Substitutions at the interface of an antibody Fv with a bacterial OmpA family protein

The target, a bacterial OmpA family protein, had the sequence: MNGYATRLKFISKTAVVLFAALMMTSCATTTQVVLLPDKEDKVSVLEVTDTEGKKTQRLDQAWQSVKTSPLTGALGAPKVMDEKEVRAMFQHALAAQPPQPAVYILIFGSGRTSPTEDSLKLIPGILEAIKTRNSKNILVVGHTDTIGPAWYNLNLSLKRAKNVADILIEKGVPSENIEITSYGKEYPLVKRPDGVAEPKNRRVEITVR

The starting Fv was: VH: DVQLQESGPSLVKPSQTLSLTCSVTGDSVTRFDLSWIRKFPGNRLEYMGYVDTDGDTDYNPSLKSRISITRDTSKNQYYLDLNSVTTEDTATYYCANLVNGYWGQGTLVTVSA VL: DIVLTQSPATLSVTPGNSVSLSCRASQSIDNDLHWYQQKSHESPRLLIKYASDSMSGIPSRFRGRGRGTRFRLSINSVETEDFGMYFCQQNSDDFWTFGGGTKLEIK

Predicted complex (target, then binder):
């Protein structure tokens, strides 16, 4: 029975005995779990399970919460909470949370290693984001569509990423703050059958942390 | 299996337009880039230009004023037009997708009075 | 505009001997240099991509090396089927070029 309070170690067995009449109405500390959305208001699915009742609650909506009963320790039903209430409740933990990364996408023509003119218009905003965040961690990732063999596309995606990184460096971003990666055709933004052109996949993704 | 086949006249007079067709079987012209390459007497190769999967073109700067590469997706064909030819345009002309290694067998075009 | 200069223009060799062909770029192209073979009455065939990477099915006697501006194609123990034209080609920028070619012929 020591495991009876394993998940809820908030009141010792000794303390319970001393205040049995007083503590019969409140013998456990409340635990609350809240599902937060990301910057784009997307959420994952979270399953919360208590240690004793084997009860599981599924959270799949932003600001959805479960908490334990103060009297029984049992896991309550999910409830969507008000954002302002959640922020007030967890203000210290949220204040310690790092900022969400900023993600930018530059588009390329077929077989081209330089971004389109429209995509180049994003560069000033990317530079401002780097400056505002004082970012030391900029990830530049190259991609292609599925036209052509994998070895060709791996090289093309690397050239795209390097060219974008060079543009940032020329504009004053320290090269040591930039990490370059490329995936060829392996990670499409829009899934297409192999060998089908997709302009949206011909891209470089820039992540500013 | 993808196959490329050049066709067109074997003899063109100076100052005329050289017009060639590249016919594609086994795949669609919308699924790969197509380049035109020519081989001169004396075995030198020259990259003339290409048309990409979006229908956009890039040309050899030395030819840019007189070359046109186009395609017709309904006929599954590519076209090369080279204006104002001279005897120095005598060559074997290839259509090719260099990335996948597809080449036509080539067609000899002689420019002669 | 990136110019590729191949040398020698012609290379005569007795079968069984080894040869080396040169390609020089007018500016650095890193490893974006590819080697093609064209035998009589055939279309060109890609042998080596990215300076040193052999295409599938290419005999091991063909080896490429180089980086920057200087590249070589070696053929160890030349066989009779190896005679023909050899071209280098670059794709360092969005405009591709070929070298002038080296003719490999029987001595």
């Amino acid at each position: 029975m020591n495991g009876y309070a394993t998940r809820l170690k908030f009141i010792s067995k000794t303390a319970v005995v001393l205040f049995a009449a007083l503590m019969m109405t409140s013998c456990a500390t409340t635990t609350q779990v809240v599902l937060l959305p990301d910057k784009e208001d997307k959420v994952s699915v979270l399953e919360v399970t208590d240690t004793e009742g084997k009860k599981t609650q599924r959270l799949d909506q932003a600001w959805q919460s479960v908490k334990t009963s103060p009297l029984t320790g049992a896991l309550g039903a999910p409830k969507v909470m008000d954002e302002k209430e959640v922020r007030a409740m967890f203000q210290h933990a949220l204040a310690a949370q790092p900022p969400q990364p900023a993600v930018y996408i530059l588009i390329f023509g077929s077989g081209r290693t330089s971004p389109t003119e429209d995509s180049l218009k994003l560069i000033p905003g990317i530079l401002e984001a780097i400056k505002t965040r004082n970012s030391k961690n900029i990830l530049v990732v190259g991609h292609t569509d599925t036209i052509g063999p994998a070895w060709y596309n791996l090289n093309l995606s690397l050239k795209r990423a390097k060219n974008v990184a060079d543009i940032l460096i020329e504009k004053g971003v320290p090269s040591e703050n930039i990490e370059i990666t490329s995936y060829g055709k392996e990670y499409p933004l829009v899934k297409r059958p192999d060998g089908v052109a997709e302009p949206k996949n011909r891209r470089v993704e820039i992540t500013v942390r | 299996d993808v196959q490329l086949q050049e066709s067109g006249p074997s003899l063109v007079k100076p100052s005329q337009t050289l017009s060639l067709t590249c016919s594609v079987t086994g795949d669609s012209v919308t699924r790969f880039d197509l380049s035109w390459i020519r081989k001169f007497p004396g075995n030198r190769l020259e990259y003339m230009g290409y048309v990409d999967t979006d229908g956009d073109t890039d040309y050899n700067p030395s030819l840019k004023s007189r070359i046109s590469i186009t395609r017709d997706t309904s006929k599954n064909q590519y076209y090369l037009d080279l204006n104002s030819v001279t005897t120095e345009d005598t060559a074997t002309y290839y259509c090719a997708n260099l990335v996948n290694g597809y080449w036509g067998q080539g067609t000899l075009v002689t420019v002669s009075a | 505009d990136i110019v590729l200069t191949q040398s020698p223009a012609t290379l005569s060799v007795t079968p069984g001997n080894s040869v080396s062909l040169s390609c020089r770029a007018s500016q650095s192209i890193d490893n974006d240099l590819h080697w093609y073979q064209q035998k009589s009455h055939e279309s060109p065939r890609l042998l080596i991509k990215y300076a040193s990477d052999s295409m599938s099915g290419i005999p091991s006697r063909f080896r490429g090396r180089g980086r920057g501006t200087r590249f070589r194609l070696s053929i160890n123990s030349v066989e009779t089927e190896d005679f023909g034209m050899y071209f280098c080609q670059q794709n360092s920028d969005d405009f591709w070029t070929f070298g002038g070619g080296t003719k490999l012929e029987i001595k």

The site comprised a helix bearing Trp151, Tyr152, Asn155 and Lys159, together with loops around Arg112, Pro149 and Arg202. The light chain mainly faced the helix, and the heavy chain the loops. Antibody residues are labelled heavy or light and numbered sequentially along each chain; unlabelled residues belong to the target. All structures and effects on binding described here were computed, and none was measured experimentally. Each candidate was built on the parent sequence, the best design up to that point, and replaced it only by ranking better.

1. Heavy Asn100Asp + light Asp32Tyr changed a residue that grazed Gly148 and Pro149 and another that formed a salt bridge with Lys159. The candidate ranked about level with the parent. The tyrosine packed against Asn155 and Lys159 and hydrogen-bonded to the Asn155 backbone, while light Asp30 paired with Lys162. These gains may have offset the loss of both the salt bridge and the light Asn91 backbone bond to Lys159.

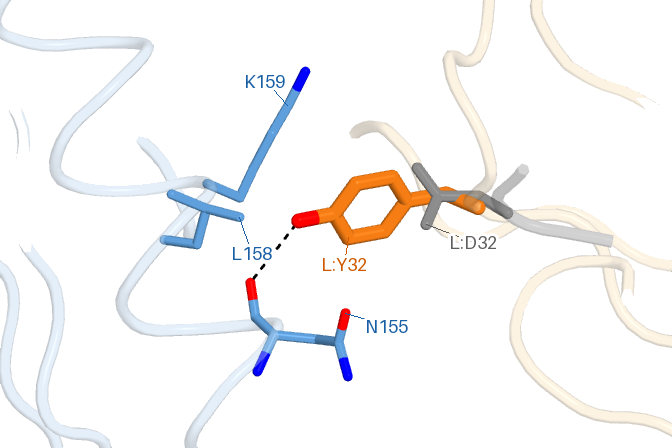
Light Asp32Tyr is shown with the old side chain in gray, the new in orange, and target Asn155, Leu158 and Lys159 in blue. Each close-up shows one of several predicted models, with close polar atoms joined by dashes; the text counts only contacts that most of the models share.

2. Heavy Tyr50Gln + heavy Asp52Ser replaced two partners of Arg112, one hydrogen-bonded and one salt-bridged, the latter also resting against Ser110. Predicted binding hardly changed. Neither new residue held Arg112, but heavy Asp58 packed against it and light Asp94 gained a salt bridge, suggesting that neighbouring carboxylates could compensate.

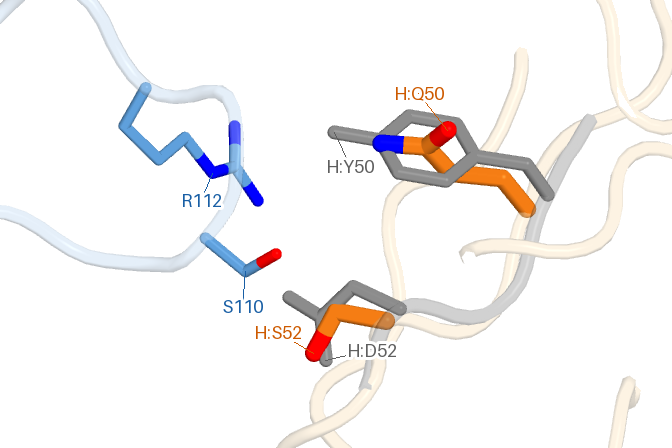
Heavy Tyr50Gln + heavy Asp52Ser are shown with Ser110 and Arg112.

3. In light Asn31Phe + light Met55Phe + light Asn91Asp, the original residues respectively lacked a stable contact, brushed Trp151 and bonded to Lys159 through the backbone. The ranking stayed much the same. Light Asp91 added a salt bridge to Lys159, and light Asp30 one to Lys162, while the phenylalanines made little or no contact. The contacts left the lack of gain unexplained.

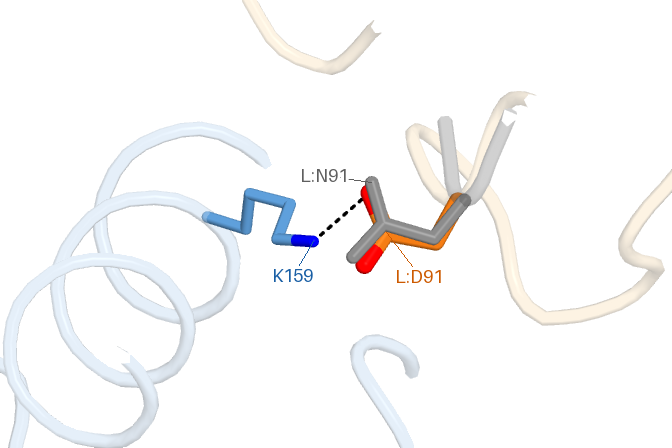
Light Asn91Asp is shown with Lys159.

4. Heavy Asp52Tyr + heavy Val99Ile altered the aspartate paired with Arg112 and a valine lying against Pro149 and Tyr152. This candidate was predicted to bind more weakly. Isoleucine kept the valine's contacts, and tyrosine lay along Ser110, Gly111 and Arg112. Although heavy Asp56 picked up Arg112, heavy Tyr50 lost its bond to that residue and heavy Asp54 its salt bridge to Arg202. Added bulk may have disturbed this polar network.

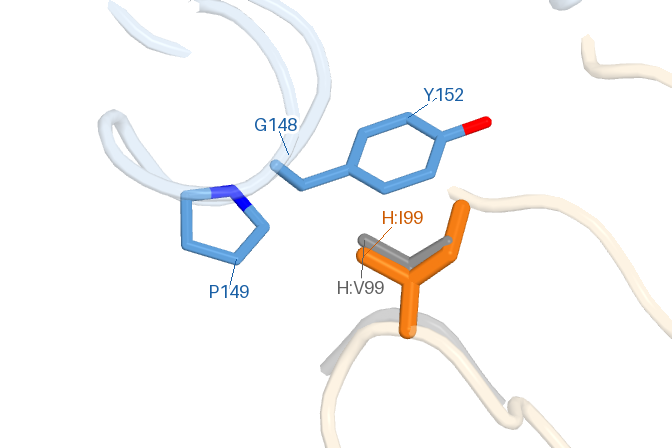
Heavy Val99Ile is shown with Gly148, Pro149 and Tyr152.

5. Heavy Asp58Phe + light Asp32Met + light Tyr50Ser replaced salt-bridge partners of Arg112 and Lys159, and a ring set against Trp151 and Asn155. No clear change in rank followed. Phenylalanine found no lasting contact, methionine lay against Asn155 and Lys159, and serine preserved a hydrogen bond to Asn155. Light His34 now met Trp151 and light Asp30 paired with Lys162, perhaps covering the losses.

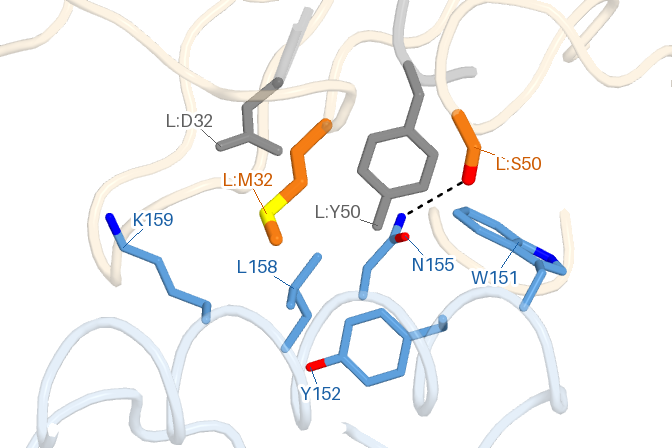
Light Asp32Met + light Tyr50Ser are shown with Trp151, Asn155 and Lys159.

6. Heavy Asp54Ser + heavy Thr57Glu + light Ser92His changed the partner of Arg202 and two residues at the fringes of Arg112 and Lys159. The result ranked worse. All three new side chains made only glancing contact. Loss of the Arg202 salt bridge was a plausible cause, though it was not tested alone.

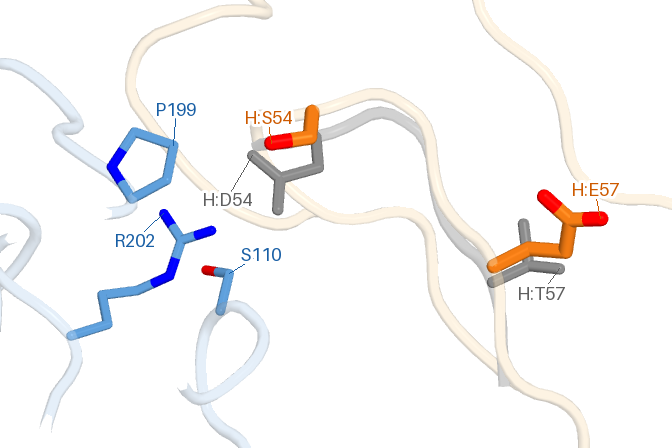
Heavy Asp54Ser + heavy Thr57Glu are shown with Ser110, Pro199 and Arg202.

7. Light Asp32Tyr + light Lys49Ile exchanged the aspartate paired with Lys159 and a framework lysine lying against Trp151. Weaker binding was predicted. Isoleucine still met Trp151, and tyrosine packed against Lys159 without the Asn155 bond seen in candidate 1. The shorter, branched isoleucine may have suited the tryptophan's surroundings less well than lysine.

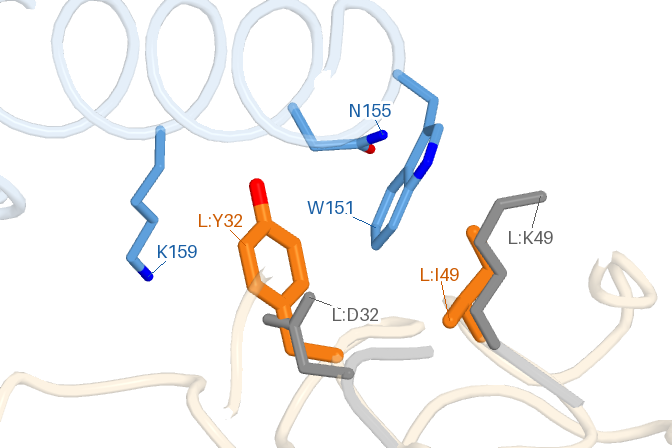
Light Asp32Tyr + light Lys49Ile are shown with Trp151, Asn155 and Lys159.

8. Light Asp32Tyr + light Ser92Phe replaced the same aspartate and a serine that scarcely reached Lys159. The candidate ranked better and became the parent sequence. Both rings packed against Lys159, tyrosine bonded to the Asn155 backbone, and light Asp30 paired with Lys162. Since the tyrosine had brought no gain with other partners, the benefit probably involved the second ring flanking the lysine's aliphatic stem.

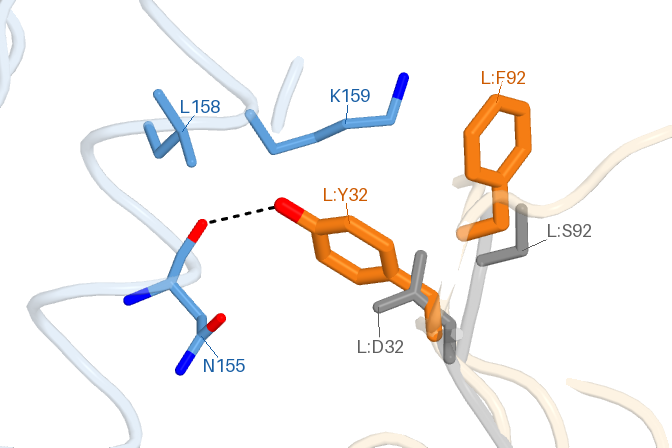
Light Asp32Tyr + light Ser92Phe are shown with Asn155, Leu158 and Lys159.

9. Heavy Thr53Gly + heavy Asp56Gly changed a threonine that hydrogen-bonded to Ser110 and touched Ile147, and an aspartate that skimmed Arg112. It ranked far worse, and the complex could not be modelled reliably. Besides removing the threonine's contacts, two glycines may have made CDR-H2 too flexible.

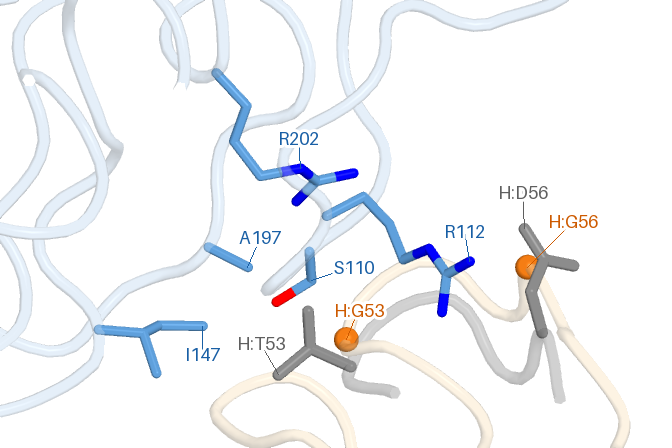
Heavy Thr53Gly + heavy Asp56Gly are shown with Ser110, Arg112 and Ile147.

10. Heavy Asp52Ala + heavy Asn100Trp replaced the aspartate contacting Ser110 and Arg112 and the asparagine grazing Gly148 and Pro149. Predicted binding was essentially unchanged. Tryptophan settled against Gly148 and Pro149, possibly balancing the loss of the Arg112 salt bridge and the heavy Thr53 bond to Ser110.

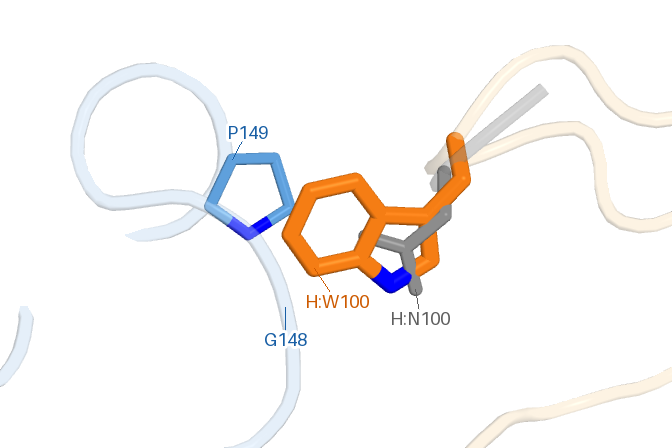
Heavy Asn100Trp is shown with Gly148 and Pro149.

11. Light Lys49Met + light Tyr50Asn altered two residues lying against Trp151, the second also touching Asn155. The candidate was predicted to bind far more weakly. No dependable arrangement of the complex emerged, so loss of packing around the tryptophan remained a tentative explanation.

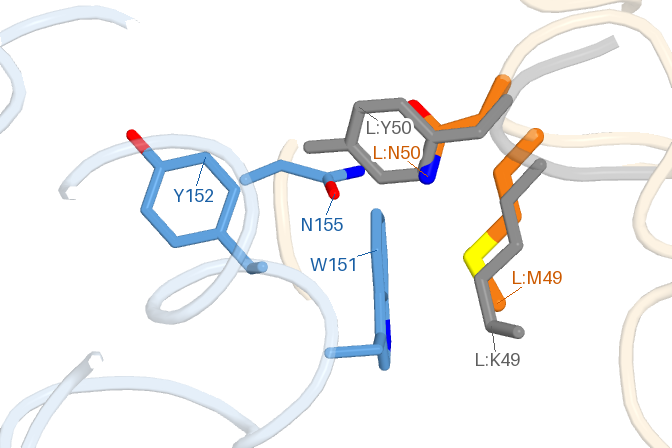
Light Lys49Met + light Tyr50Asn are shown with Trp151, Tyr152 and Asn155.

12. Heavy Asp33Leu + heavy Asn100Asp replaced an aspartate then hydrogen-bonded to Ser110 and the asparagine beside Gly148 and Pro149. Tighter binding was predicted, and both substitutions were carried forward. Leucine only brushed Ser110, Gly111 and Tyr152, and the new aspartate remained peripheral, so the contacts did not explain the gain.

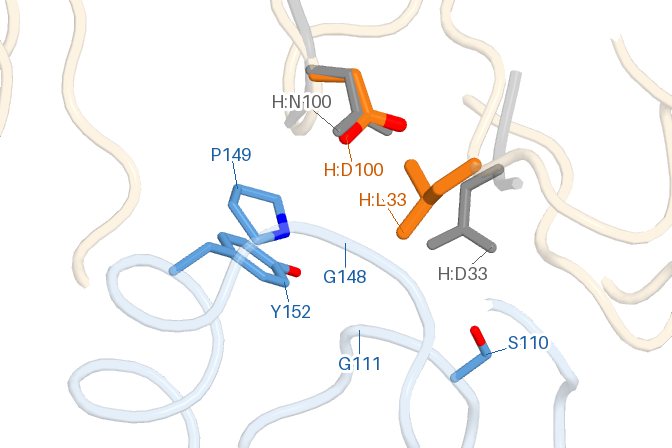
Heavy Asp33Leu + heavy Asn100Asp are shown with Ser110, Gly111, Gly148, Pro149 and Tyr152.

13. Heavy Gly101Pro + light Asn31Phe + light Trp96Tyr changed three residues without stable target contacts. This combination ranked better and became the parent sequence. Light Phe31 packed against Leu158, while light Tyr32 and light Phe92 gained backbone-mediated hydrogen bonds with Lys159. The same phenylalanine had found no partner in candidate 3, so any benefit probably depended on its surroundings. The other two substitutions made no lasting contact but may have shaped the loops.

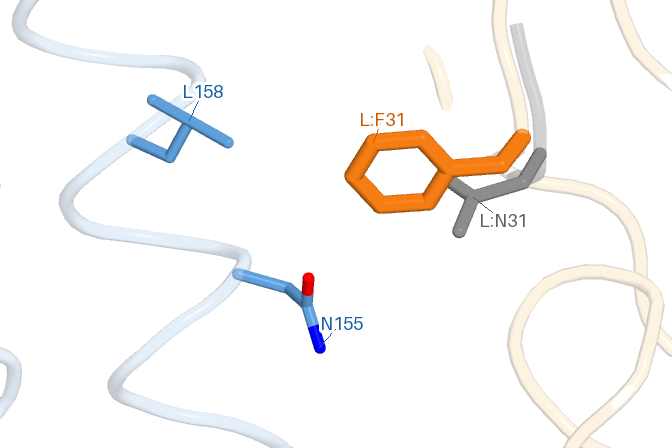
Light Asn31Phe is shown with Asn155 and Leu158.

14. Heavy Asp58Trp + light Phe92Arg replaced an aspartate now only skirting Arg112 and a phenylalanine both packed against and backbone-bonded to Lys159. The ranking was far worse. Tryptophan added little contact, and arginine left Lys159 to hydrogen-bond with Asn163. Lost ring packing and a positive charge near the lysine were likely contributors.

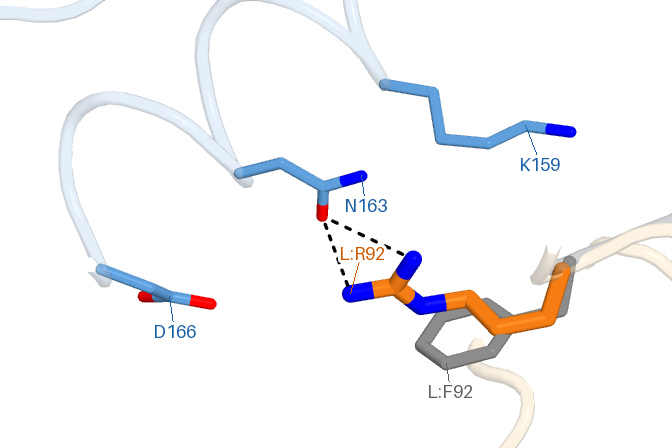
Light Phe92Arg is shown with Lys159, Asn163 and Asp166.

15. Light Tyr32Phe + light Tyr50Lys changed one tyrosine bonded to the backbones of Asn155 and Lys159 and another resting against Trp151 and Asn155. Much weaker binding was predicted. Phenylalanine kept its packing but, lacking a hydroxyl, lost the bonds, and lysine touched only Asn155. Light Leu46 replaced light Met55 against Trp151, and light Phe92 lost Lys159, suggesting a broader disturbance along the helix.

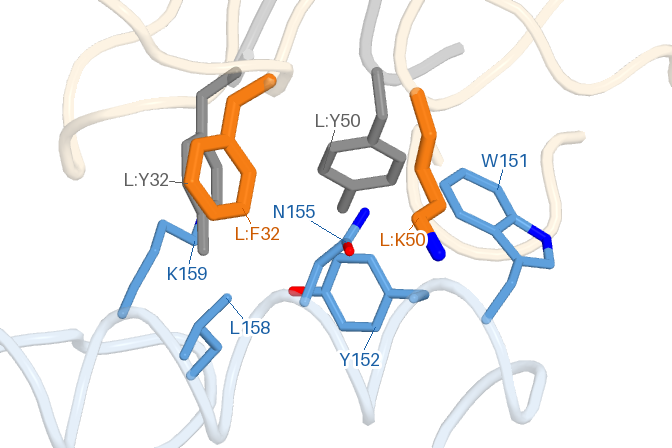
Light Tyr32Phe + light Tyr50Lys are shown with Trp151, Asn155 and Lys159.

Candidate 13 was the best overall and ranked far better than the starting Fv, with a confidently modelled interface. It carried heavy Asp33Leu + heavy Asn100Asp + heavy Gly101Pro + light Asn31Phe + light Asp32Tyr + light Ser92Phe + light Trp96Tyr.

Its sequence was: VH: DVQLQESGPSLVKPSQTLSLTCSVTGDSVTRFLLSWIRKFPGNRLEYMGYVDTDGDTDYNPSLKSRISITRDTSKNQYYLDLNSVTTEDTATYYCANLVDPYWGQGTLVTVSA VL: DIVLTQSPATLSVTPGNSVSLSCRASQSIDFYLHWYQQKSHESPRLLIKYASDSMSGIPSRFRGRGRGTRFRLSINSVETEDFGMYFCQQNFDDFYTFGGGTKLEIK

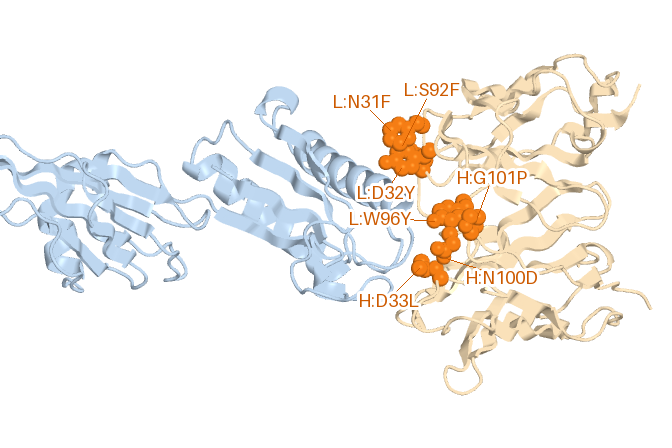
The final complex is shown with the target in pale blue, the Fv in pale orange and the substituted side chains as orange spheres.

Because substitutions always came in groups, the preferences of single positions remained inferences. Along the helix, the predictions favored aromatic packing supported by hydrogen bonds: light Tyr32 and light Phe92 around Lys159, light Phe31 on Leu158, and light Tyr50 with the long chain of light Lys49 on Trp151. Light Asp30 supplied a carboxylate for Lys162, and heavy Val99 a small hydrophobic contact for Tyr152. At the loops they favored polar partners, notably heavy Thr53 for Ser110 and heavy Asp54 for Arg202, whereas individual partners of Arg112 appeared replaceable. The combinations to avoid, on these predictions, were those that put two glycines into CDR-H2, removed the acid facing Arg202, placed arginine at light position 92, or changed light Lys49. Light position 50 tolerated serine in one combination, but candidates with asparagine or lysine there ranked far worse.